# Antibody substitutions against a Chitinophagaceae sigma-70 factor

An arginine stands out on the helical surface studied here, a positive charge among acidic and hydrophobic neighbours. The target is an RNA polymerase sigma-70 factor from Chitinophagaceae, and the binder is an antibody Fv. All structures and outcomes here are computed, not measured.

Target sequence: MKEEGIISEDAYAVRLQQGDELAFRYVMDRYFAIITSFTKRILSDKAAAEDIAEEAFIKLWQHHVNVSTFQSIKAFLYITAKNGCLNQLRQEKNLERRHQDYTTRMDQEMNFIENEIIRAEVKAEIYKAVSLLPEKMQQVFRLGFIEGLPNREIARLLGISVNTIKAQKSRAMELVKEKLQGKDIYPLAIILLSLLNK

Starting design: VH: EVQLVQSGAEVKKPGESLKISCKGSGYRFTRYAYGWVRQMPGKGLEWMGYINLVLSVIRYSEKFKVQVTISADKSISTAYLQWSSLKASDTAMYYCARKPVFKPEPQAYDVWGQGTLVTVSS VL: DIVMTQTPLSLSVTPGQPASISCRSSQSLVYSDGKSQLHWYLQKPGQSPQLLIYEASNRFSGVPDRFSGSGSGTDFTLKISRVEAEDVGVYYCMQTIQFPYTFGQGTKVEIK

Predicted complex (target, then binder):
């Protein structure tokens, strides 16, 4: 059991979820240098890299109600910073094509690897939750959300009505969210699931 | 040059309204929190409250919560302290100060305005 | 509210001699990272306050090394190893562990 003056990481995550400014500072103390180092490995422009790291923490604060564990906070920060860096690289290519001829293959591979590790962990938990659904719902989930088929195509392939597909997609999403509830990746999984349900 | 410049001294009567300003320059204004500190004549420093522009949060000392309003206009890099109805007991020097939110900057009020003297007399 | 108590309230020092100012808080100022949220300021005559020491012991940029801070929890000390004429003014401790933030009463330092 931790001492009175030292609170567990997950207690700070709960306090951050509740909008506690000192909990936000604790997260900054733990991760700001790490996230800044990450963005600086991707971007040659140090000022831009620092701005992107700062923005990731601002976005964490804006979404504070959606995070309750340090693992979900860590994942949020990396994904947000990575996406910010990719957007910056896209803009730099468009504006300074001659100045930035070289986007190092190593930097791109580092981004890809780190993004894939985070996505793979969350995806594995989502797919594990999907595997616990009734077989028909598993098929509907994969065809609709993973493969992105329109409802009429799924209905054709499975031999059931479009209305049934809509109902099963909604029910499957609810059940997947229920299976993920309580896991430390739940807030990030909810964000990714909401992007799939777009 | 990083600085906070406050509006000039004010001489007011009880019951009048007043809005004093604190303009930041030489840095990214919206990356900081801005506190207001009162110093009554011959007395020490009292924290009145702050506005955190990074987190969009305003906090007041309970003593001042009803008496003043803290705000900011990001477009002109300015924080404000405002009274709707001044009292003679509001006669004091008022400082604004900025506090970094992001590391590695010190997590303390590191830059202070020059102060605004407010005199409220009948 | 956390009460911050400074001693002494006034200090008269011969130039070149050391000075020591104490600050005691009514509650622990230790944050969860083990650092005390206690800061020291100097207000020179006619000037706004300026930061000297943050988080009990960290000297702010540009502050001479004759200034040092120590202590943790509820008891803190600011030391000036050799007082100079430019060190005259009122010294304040301040806590930022909990709202409302509070200052000590101030310690006026004068040269004999």
């Amino acid at each position: 059991m931790k001492e009175e003056g030292i609170i567990s990481e997950d207690a700070y995550a709960v306090r951050l979820q509740q909008g506690d400014e000192l909990a936000f500072r604790y997260v900054m103390d733990r991760y700001f240098a790490i996230i800044t180092s990450f963005t600086k490995r991707i971007l040659s422009d140090k000022a831009a890299a620092e701005d992107i790291a700062e923005e990731a923490f601002i976005k964490l604060w804006q979404h504070h109600v959606n995070v309750s564990t340090f693992q979900s906070i860590k994942a949020f920060l990396y994904i947000t910073a990575k996406n910010g860096c990719l957007n910056q690289l896209r803009q730099e290519k468009n504006l300074e094509r001659r100045h930035q001829d070289y986007t190092t293959r190593m930097d791109q591979e580092m981004n890809f690897i780190e993004n894939e590790i985070i996505r793979a962990e969350v995806k594995a938990e989502i797919y594990k939750a999907v595997s616990l659904l009734p077989e028909k719902m598993q098929q509907v989930f994969r065809l609709g959300f993973i493969e992105g088929l329109p409802n009429r195509e799924i209905a054709r392939l499975l031999g059931i009505s479009v209305n049934t597909i809509k109902a099963q997609k909604s029910r499957a999403m609810e059940l997947v969210k229920e299976k993920l509830q309580g896991k430390d990746i739940y807030p990030l999984a909810i964000i990714l699931l909401s992007l799939l349900n777009k | 040059e990083v600085q906070l410049v406050q509006s000039g001294a004010e001489v007011k009567k009880p019951g009048e309204s007043l809005k004093i300003s604190c303009k930041g320059s030489g840095y990214r204004f919206t990356r900081y929190a801005y506190g207001w500190v009162r110093q009554m004549p011959g007395k020490g420093l009292e924290w009145m409250g702050y506005i955190n522009l990074v987190l969009s949060v305003i906090r007041y000392s309970e003593k001042f919560k009803v008496q003043v309003t803290i705000s900011a206009d990001k477009s002109i890099s300015t924080a404000y302290l405002q009274w709707s109805s001044l009292k003679a007991s509001d006669t004091a020097m008022y400082y604004c100060a900025r506090k970094p939110v992001f590391k590695p900057e010190p997590q303390a009020y590191d830059v202070w305005g020059q102060g605004t003297l407010v005199t409220v007399s009948s | 509210d956390i009460v911050m108590t400074q001693t002494p309230l006034s200090l008269s020092v011969t130039p070149g001699q050391p000075a020591s100012i104490s600050c005691r808080s009514s509650q622990s100022l230790v944050y969860s990272d083990g650092k005390s949220q206690l800061h020291w300021y100097l207000q020179k005559p006619g000037q706004s306050p300026q930061l000297l020491i943050y988080e009990a012991s960290n000297r702010f940029s540009g502050v001479p090394d004759r200034f040092s801070g120590s202590g943790s929890g509820t008891d803190f000390t600011l030391k000036i190893s050799r007082v100079e004429a430019e060190d005259v003014g009122v010294y304040y401790c301040m806590q930022t562990i909990q709202f409302p933030y509070t200052f000590g009463q101030g310690t006026k330092v004068e040269i004999k």

Binder residues carry H: for the heavy chain or L: for the light chain, and residues without a prefix belong to the target. Numbering is sequential along each chain.

## L:V30L

The predicted outcome of L:V30L is no real change in binding from the starting design. Neither valine nor leucine keeps a contact at this CDR-L1 position. Nearby, L:Tyr31 leaves Tyr26 and L:Ser32 leaves Tyr12, at no evident cost. The substitution is not kept.

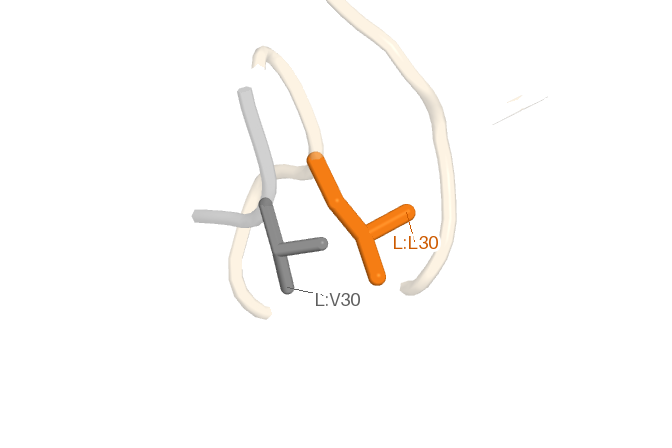
L:V30L, with the old side chain gray and the new one orange; target residues, blue in close-ups, are too distant to appear here. Each close-up shows one of several predicted models, with close polar atoms joined by dashes; the text counts only contacts that most of the models share.

## H:R59N and L:D33E

This candidate's predicted binding is stronger than that of the starting design. In CDR-H2, the salt bridge from H:Arg59 to Glu21 becomes a hydrogen bond from asparagine. In CDR-L1, L:Asp33 sits near the similarly charged Asp29, whereas glutamate has no lasting contact.

L:Thr96 also gains a backbone hydrogen bond to Arg25 and L:Phe99 meets Glu21, while some other contacts lapse. Relief of charge repulsion may contribute, but neither substitution is tested alone. Both carry forward.

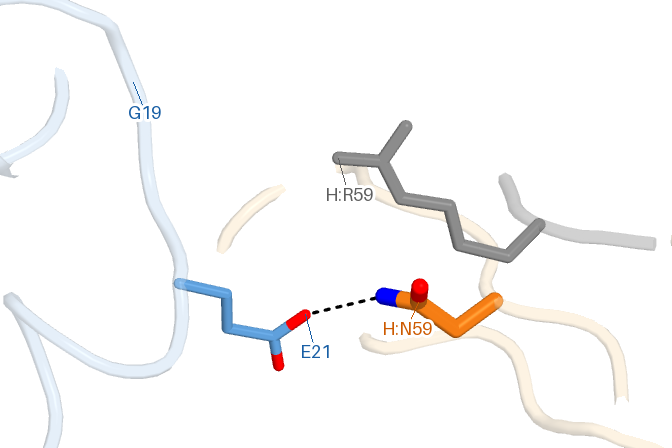
H:R59N beside target Gly19 and Glu21.

## L:V30L on the updated design

In this L:V30L candidate, the modelled interaction is preserved. Leucine now grazes Glu4, where valine has no persistent contact, but so light a touch apparently adds little. Valine stays.

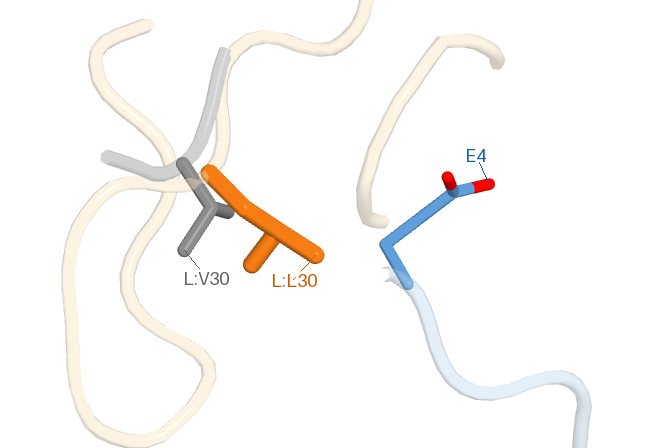
L:V30L near target Glu4, with the old binder laid onto the new pose.

## H:R31E and H:Y50F

With H:R31E and H:Y50F in place, the binder is predicted to fall far below the best design so far. Beforehand, H:Arg31 in CDR-H1 has no stable contact, while H:Tyr50 in CDR-H2 lies against Glu21 and hydrogen-bonds to it.

The candidate cannot be placed reliably, so its contacts are unknown. Phenylalanine lacks the bonding hydroxyl, and glutamate could be repelled by Asp51 and Glu54, which pair with H:Arg31 in the starting design. Both explanations are inferences, and the pair is dropped.

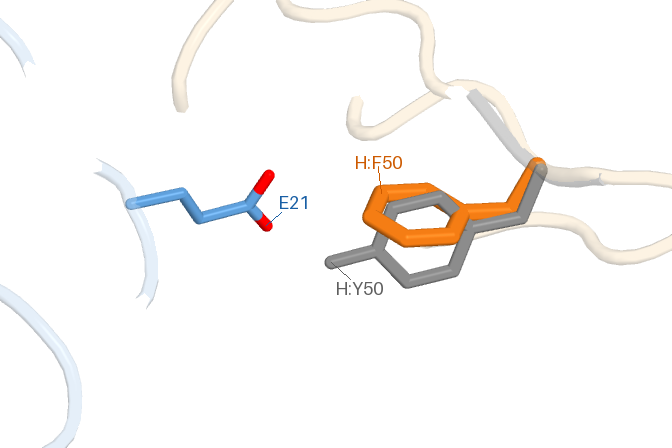
H:Y50F beside target Glu21, with the candidate laid onto the earlier design's pose.

## H:F102W

What H:F102W does, in the prediction, is leave binding about as it was. H:Phe102 in CDR-H3 nestles against Met28, Phe32, Glu54 and Ile58. Tryptophan keeps these contacts and reaches Phe57, so this mostly hydrophobic patch seems to accept a larger ring without rewarding it. Phenylalanine stays.

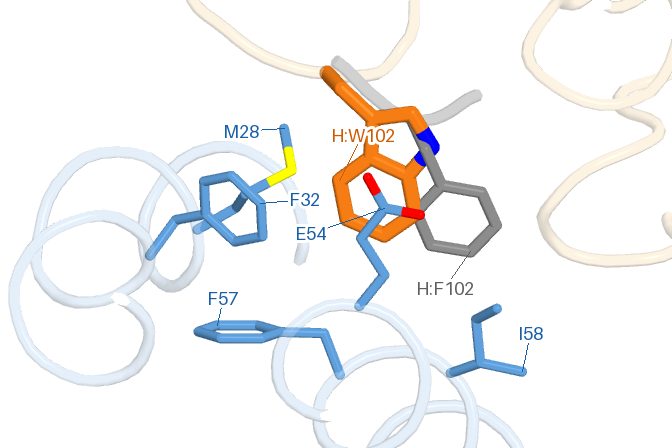
H:F102W among target Met28, Phe32, Glu54, Phe57 and Ile58.

## L:S32H

The computed outcome of L:S32H is no real change in binding. L:Ser32 in CDR-L1 rests on Tyr26 and hydrogen-bonds to Asp29. Histidine keeps only the Tyr26 contact, while H:Arg28 gains a salt bridge to Glu54. The serine's hydrogen bond appears dispensable or compensated, and the substitution is not kept.

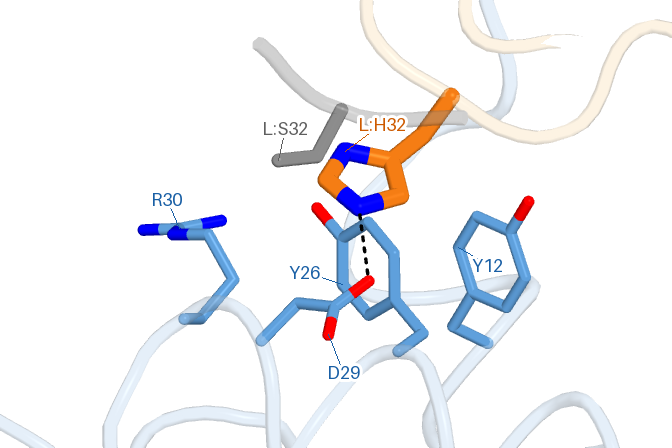
L:S32H with target Tyr12, Tyr26, Asp29 and Arg30.

## H:F102N and L:Q98Y

For this candidate, predicted binding is far weaker than that of the best design so far. A small polar amide replaces the H:Phe102 ring, and tyrosine replaces L:Gln98, a CDR-L3 residue that only brushes Leu22. No dependable pose emerges. Lost hydrophobic packing around Met28 and Ile58 is a plausible cause, although the bulky tyrosine may also matter. Neither is kept.

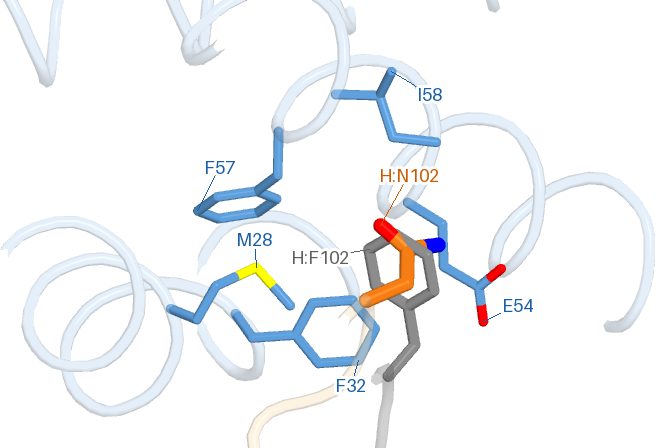
H:F102N with target Met28, Phe32, Glu54, Phe57 and Ile58.

## H:F102V and L:Q37A

In this candidate, the modelled interaction is weakened. H:Val102 still meets Met28, Glu54 and Ile58 but no longer reaches Phe32, which H:Pro104 now touches. In CDR-L1, alanine gives up the faint contact between L:Gln37 and Arg25.

Elsewhere, H:Lys103 switches its salt bridge from Asp29 to Glu54, and H:Asn52 loses its hydrogen bond to Glu21. The smaller side chains may fill the interface less well, though their effects cannot be separated. Both are dropped.

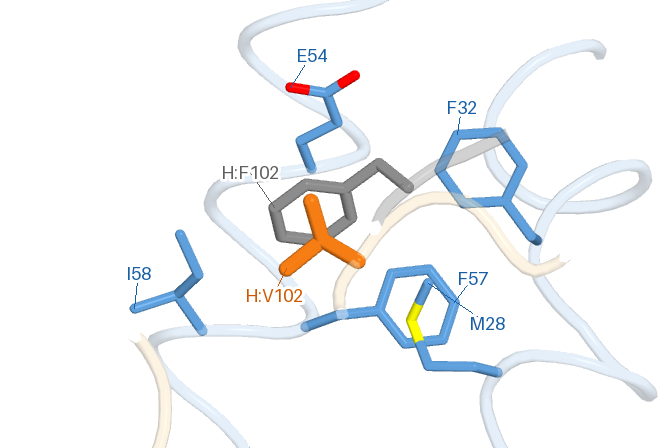
H:F102V with target Met28, Phe32, Glu54, Phe57 and Ile58.

## H:Y50W and L:Y101G

With H:Y50W and L:Y101G in place, the binder is predicted to underperform the best design so far. Tryptophan only skims Glu21, losing the tyrosine's packing and hydrogen bond. Glycine in CDR-L3 removes the hydrogen bond from L:Tyr101 to Arg25.

Glu21 also loses its hydrogen bonds with H:Asn52 and H:Asn59 and its packing with L:Phe99. Disruption around either charged target residue could explain the result, and neither substitution is kept.

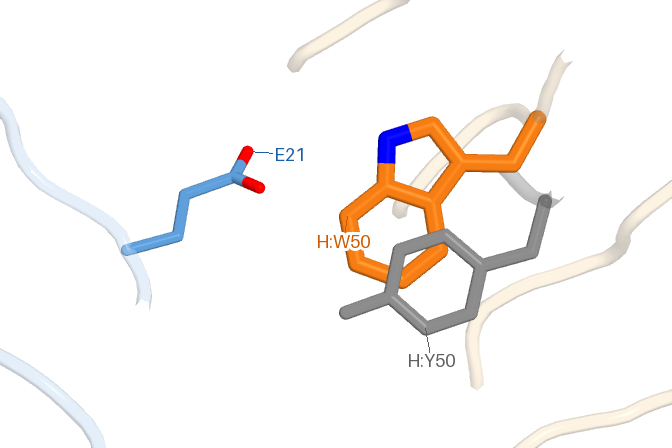
H:Y50W beside target Glu21.

## L:S32Y

L:S32Y essentially leaves predicted binding as it was. Tyrosine trades the serine's hydrogen bond to Asp29 for broader packing across Tyr26, Asp29 and Arg30. The exchange looks roughly even, and serine stays.

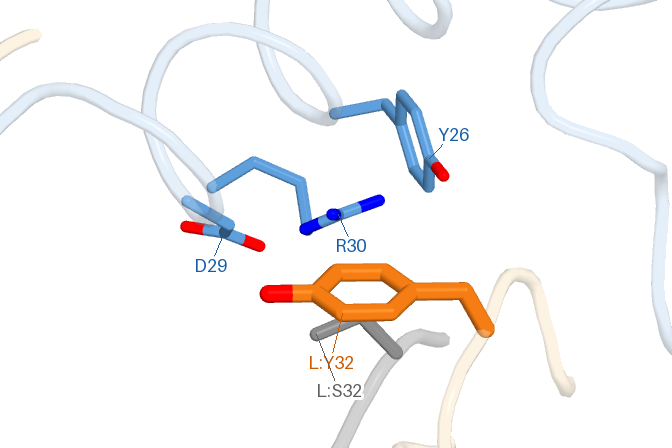
L:S32Y with target Tyr26, Asp29 and Arg30.

## H:R31W and L:S32G

The predicted outcome of H:R31W with L:S32G is a large loss of binding. Tryptophan leans on Glu54, where arginine has no lasting contact, and glycine loses the serine's contacts with Tyr26 and Asp29.

These changes do not readily explain so large a drop. Removing a positive charge near an acidic surface, or loosening CDR-L1 with glycine, might contribute. The pair is dropped.

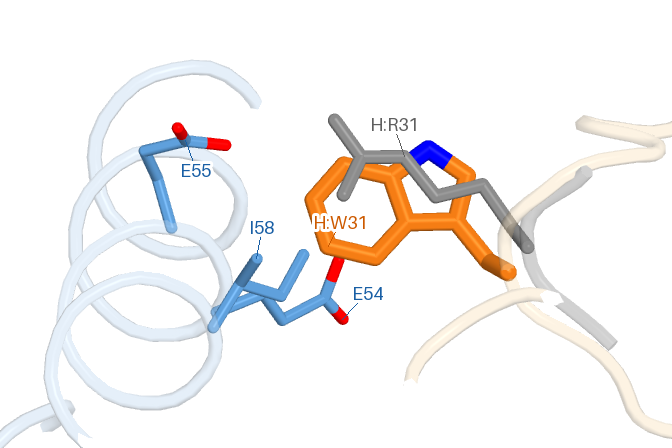
H:R31W near target Glu54, Glu55 and Ile58.

## L:T96D

The L:T96D candidate's computed binding is stronger than that of the best design so far. This CDR-L3 position already makes a backbone hydrogen bond to Arg25. Aspartate keeps it and adds a salt bridge to the same residue, while H:Arg28 gains one to Glu54.

The gain belongs to this single substitution, probably because a carboxylate complements an arginine that also has the positive H:Lys99 nearby. L:T96D carries forward.

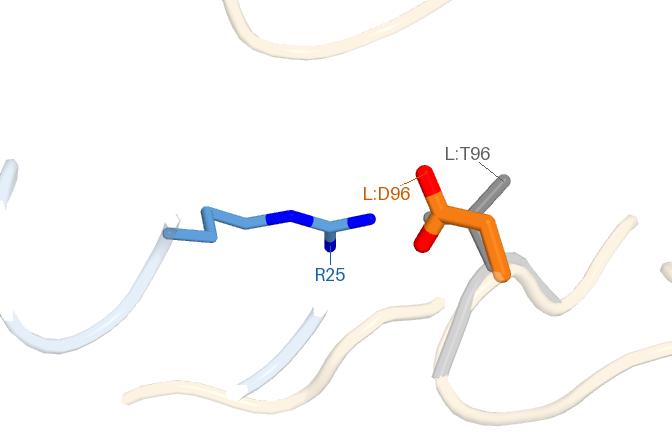
L:T96D beside target Arg25, with the old binder laid onto the new pose.

## L:Y31F and L:Q37L

In this candidate, the modelled interaction is strengthened. L:Phe31 gives up the tyrosine's hydrogen bonds to Asp29 and to the backbone of Arg25 and Tyr26. It retains the backbone hydrogen bond to Tyr12 and the packing against Leu22, Arg25, Tyr26 and Asp29, and now also lies against Tyr12. L:Leu37 replaces the glutamine's hydrogen bond to Arg25 with packing.

H:Gln107 gains hydrogen bonds to Arg25 and H:Lys103 meets Met28, while L:Asp96 loses its backbone bond and H:Phe102 leaves Phe32. Nonpolar packing in CDR-L1 may suit this surface when other groups satisfy the arginine's polar tip. Neither substitution can be credited alone, and both carry forward.

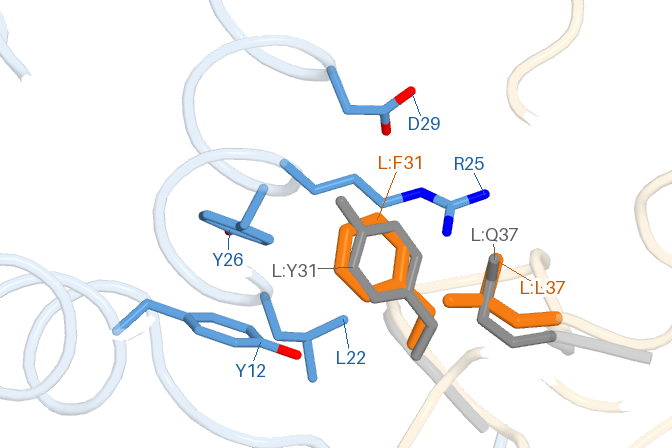
L:Y31F and L:Q37L with target Tyr12, Leu22, Arg25, Tyr26 and Asp29.

## H:L55M and H:V101N

With H:L55M and H:V101N in place, the binder is expected to underperform the best design so far. In CDR-H2, methionine keeps the leucine's packing against Phe24 and Trp61 and its backbone hydrogen bond to Trp61, and adds Glu21. In CDR-H3, H:Val101 lightly touches Phe24 and Met28, whereas asparagine grazes only Met28.

H:Phe102 regains Phe32, but H:Tyr50 loses its packing with Glu21, H:Lys103 leaves Met28, and H:Gln107 loses a hydrogen bond to Arg25. A polar amide beside hydrophobic residues may be unfavorable, though methionine could share the responsibility. Neither is kept.

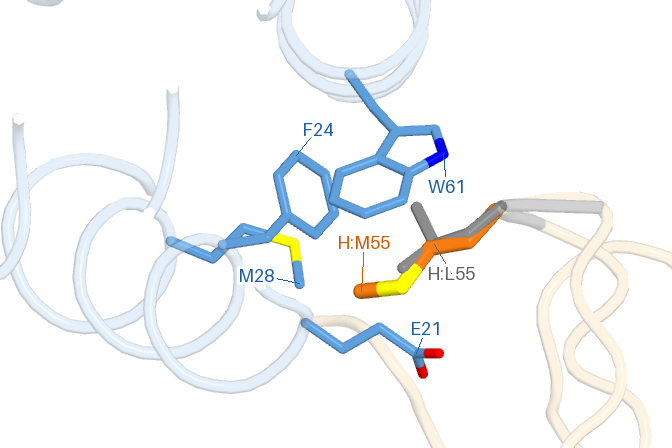
H:L55M with target Glu21, Phe24, Met28 and Trp61.

## H:Y50E and H:L55I

What this pair does, by prediction, is leave binding about as it was. H:Glu50 replaces the tyrosine's hydrogen bond and packing with a like charge near Glu21. H:Ile55 contacts Glu21 as well as Phe24 and Trp61, but lacks the leucine's backbone hydrogen bond.

H:Phe102 regains Phe32 and L:Asp96 its backbone bond to Arg25, while H:Lys103 leaves Met28. The contacts do not clearly explain why the added repulsion is tolerated. The pair is not kept.

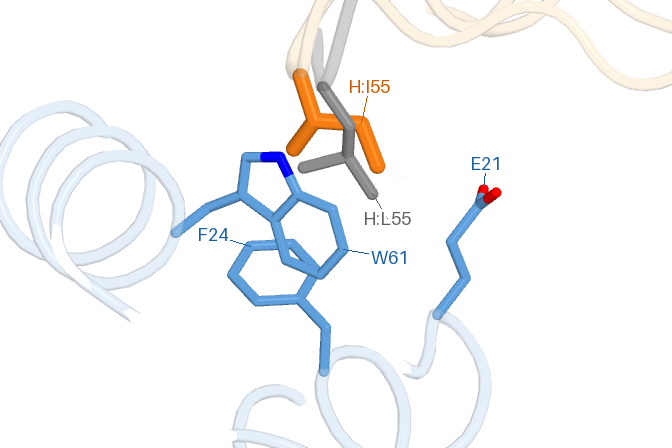
H:L55I with target Glu21, Phe24 and Trp61.

## The overall best design

The best design carries H:R59N, L:Y31F, L:D33E, L:Q37L and L:T96D. Its predicted binding is far better than that of the start, and its interface is modelled with confidence.

Final design: VH: EVQLVQSGAEVKKPGESLKISCKGSGYRFTRYAYGWVRQMPGKGLEWMGYINLVLSVINYSEKFKVQVTISADKSISTAYLQWSSLKASDTAMYYCARKPVFKPEPQAYDVWGQGTLVTVSS VL: DIVMTQTPLSLSVTPGQPASISCRSSQSLVFSEGKSLLHWYLQKPGQSPQLLIYEASNRFSGVPDRFSGSGSGTDFTLKISRVEAEDVGVYYCMQDIQFPYTFGQGTKVEIK

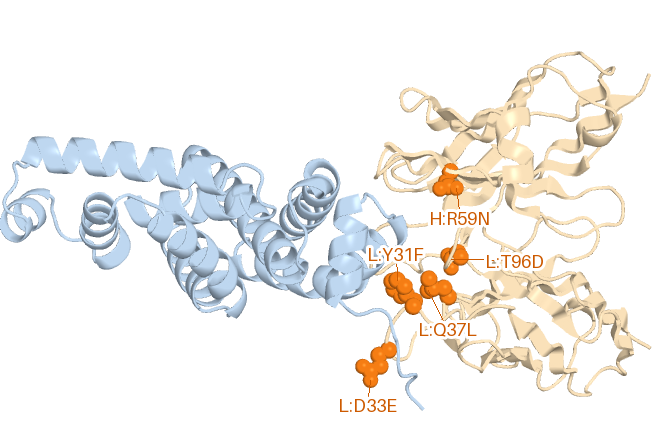
The whole final complex, with the target pale blue, the binder pale orange and side chains that differ from the start as orange spheres.

## What this target wants from a binder

Around Arg25, the predictions favor a carboxylate at L:96, the only gain traced to a single substitution, alongside hydrogen bonding from H:Gln107. They also favor the nonpolar pair L:Phe31 and L:Leu37, with the ring spanning Tyr12, Leu22 and Tyr26.

The patch around Met28 and Ile58 appears to prefer an aromatic residue at H:102, either phenylalanine or tryptophan. An aliphatic side chain at H:55 covers Phe24 and Trp61. H:Tyr50 hydrogen-bonds to Glu21, though it is replaceable in at least one pairing. Asp29 pairs with H:Lys103 and L:Lys35, and replacing the nearby L:Asp33 with glutamate is favored together with H:R59N.

Extra bulk at L:30 or L:32 brings no predicted benefit. The warnings all come from paired substitutions and are therefore tentative. The predictions favor keeping H:Arg31, and avoiding small or polar residues at H:102, asparagine at H:101, and glycine at L:32 or L:101.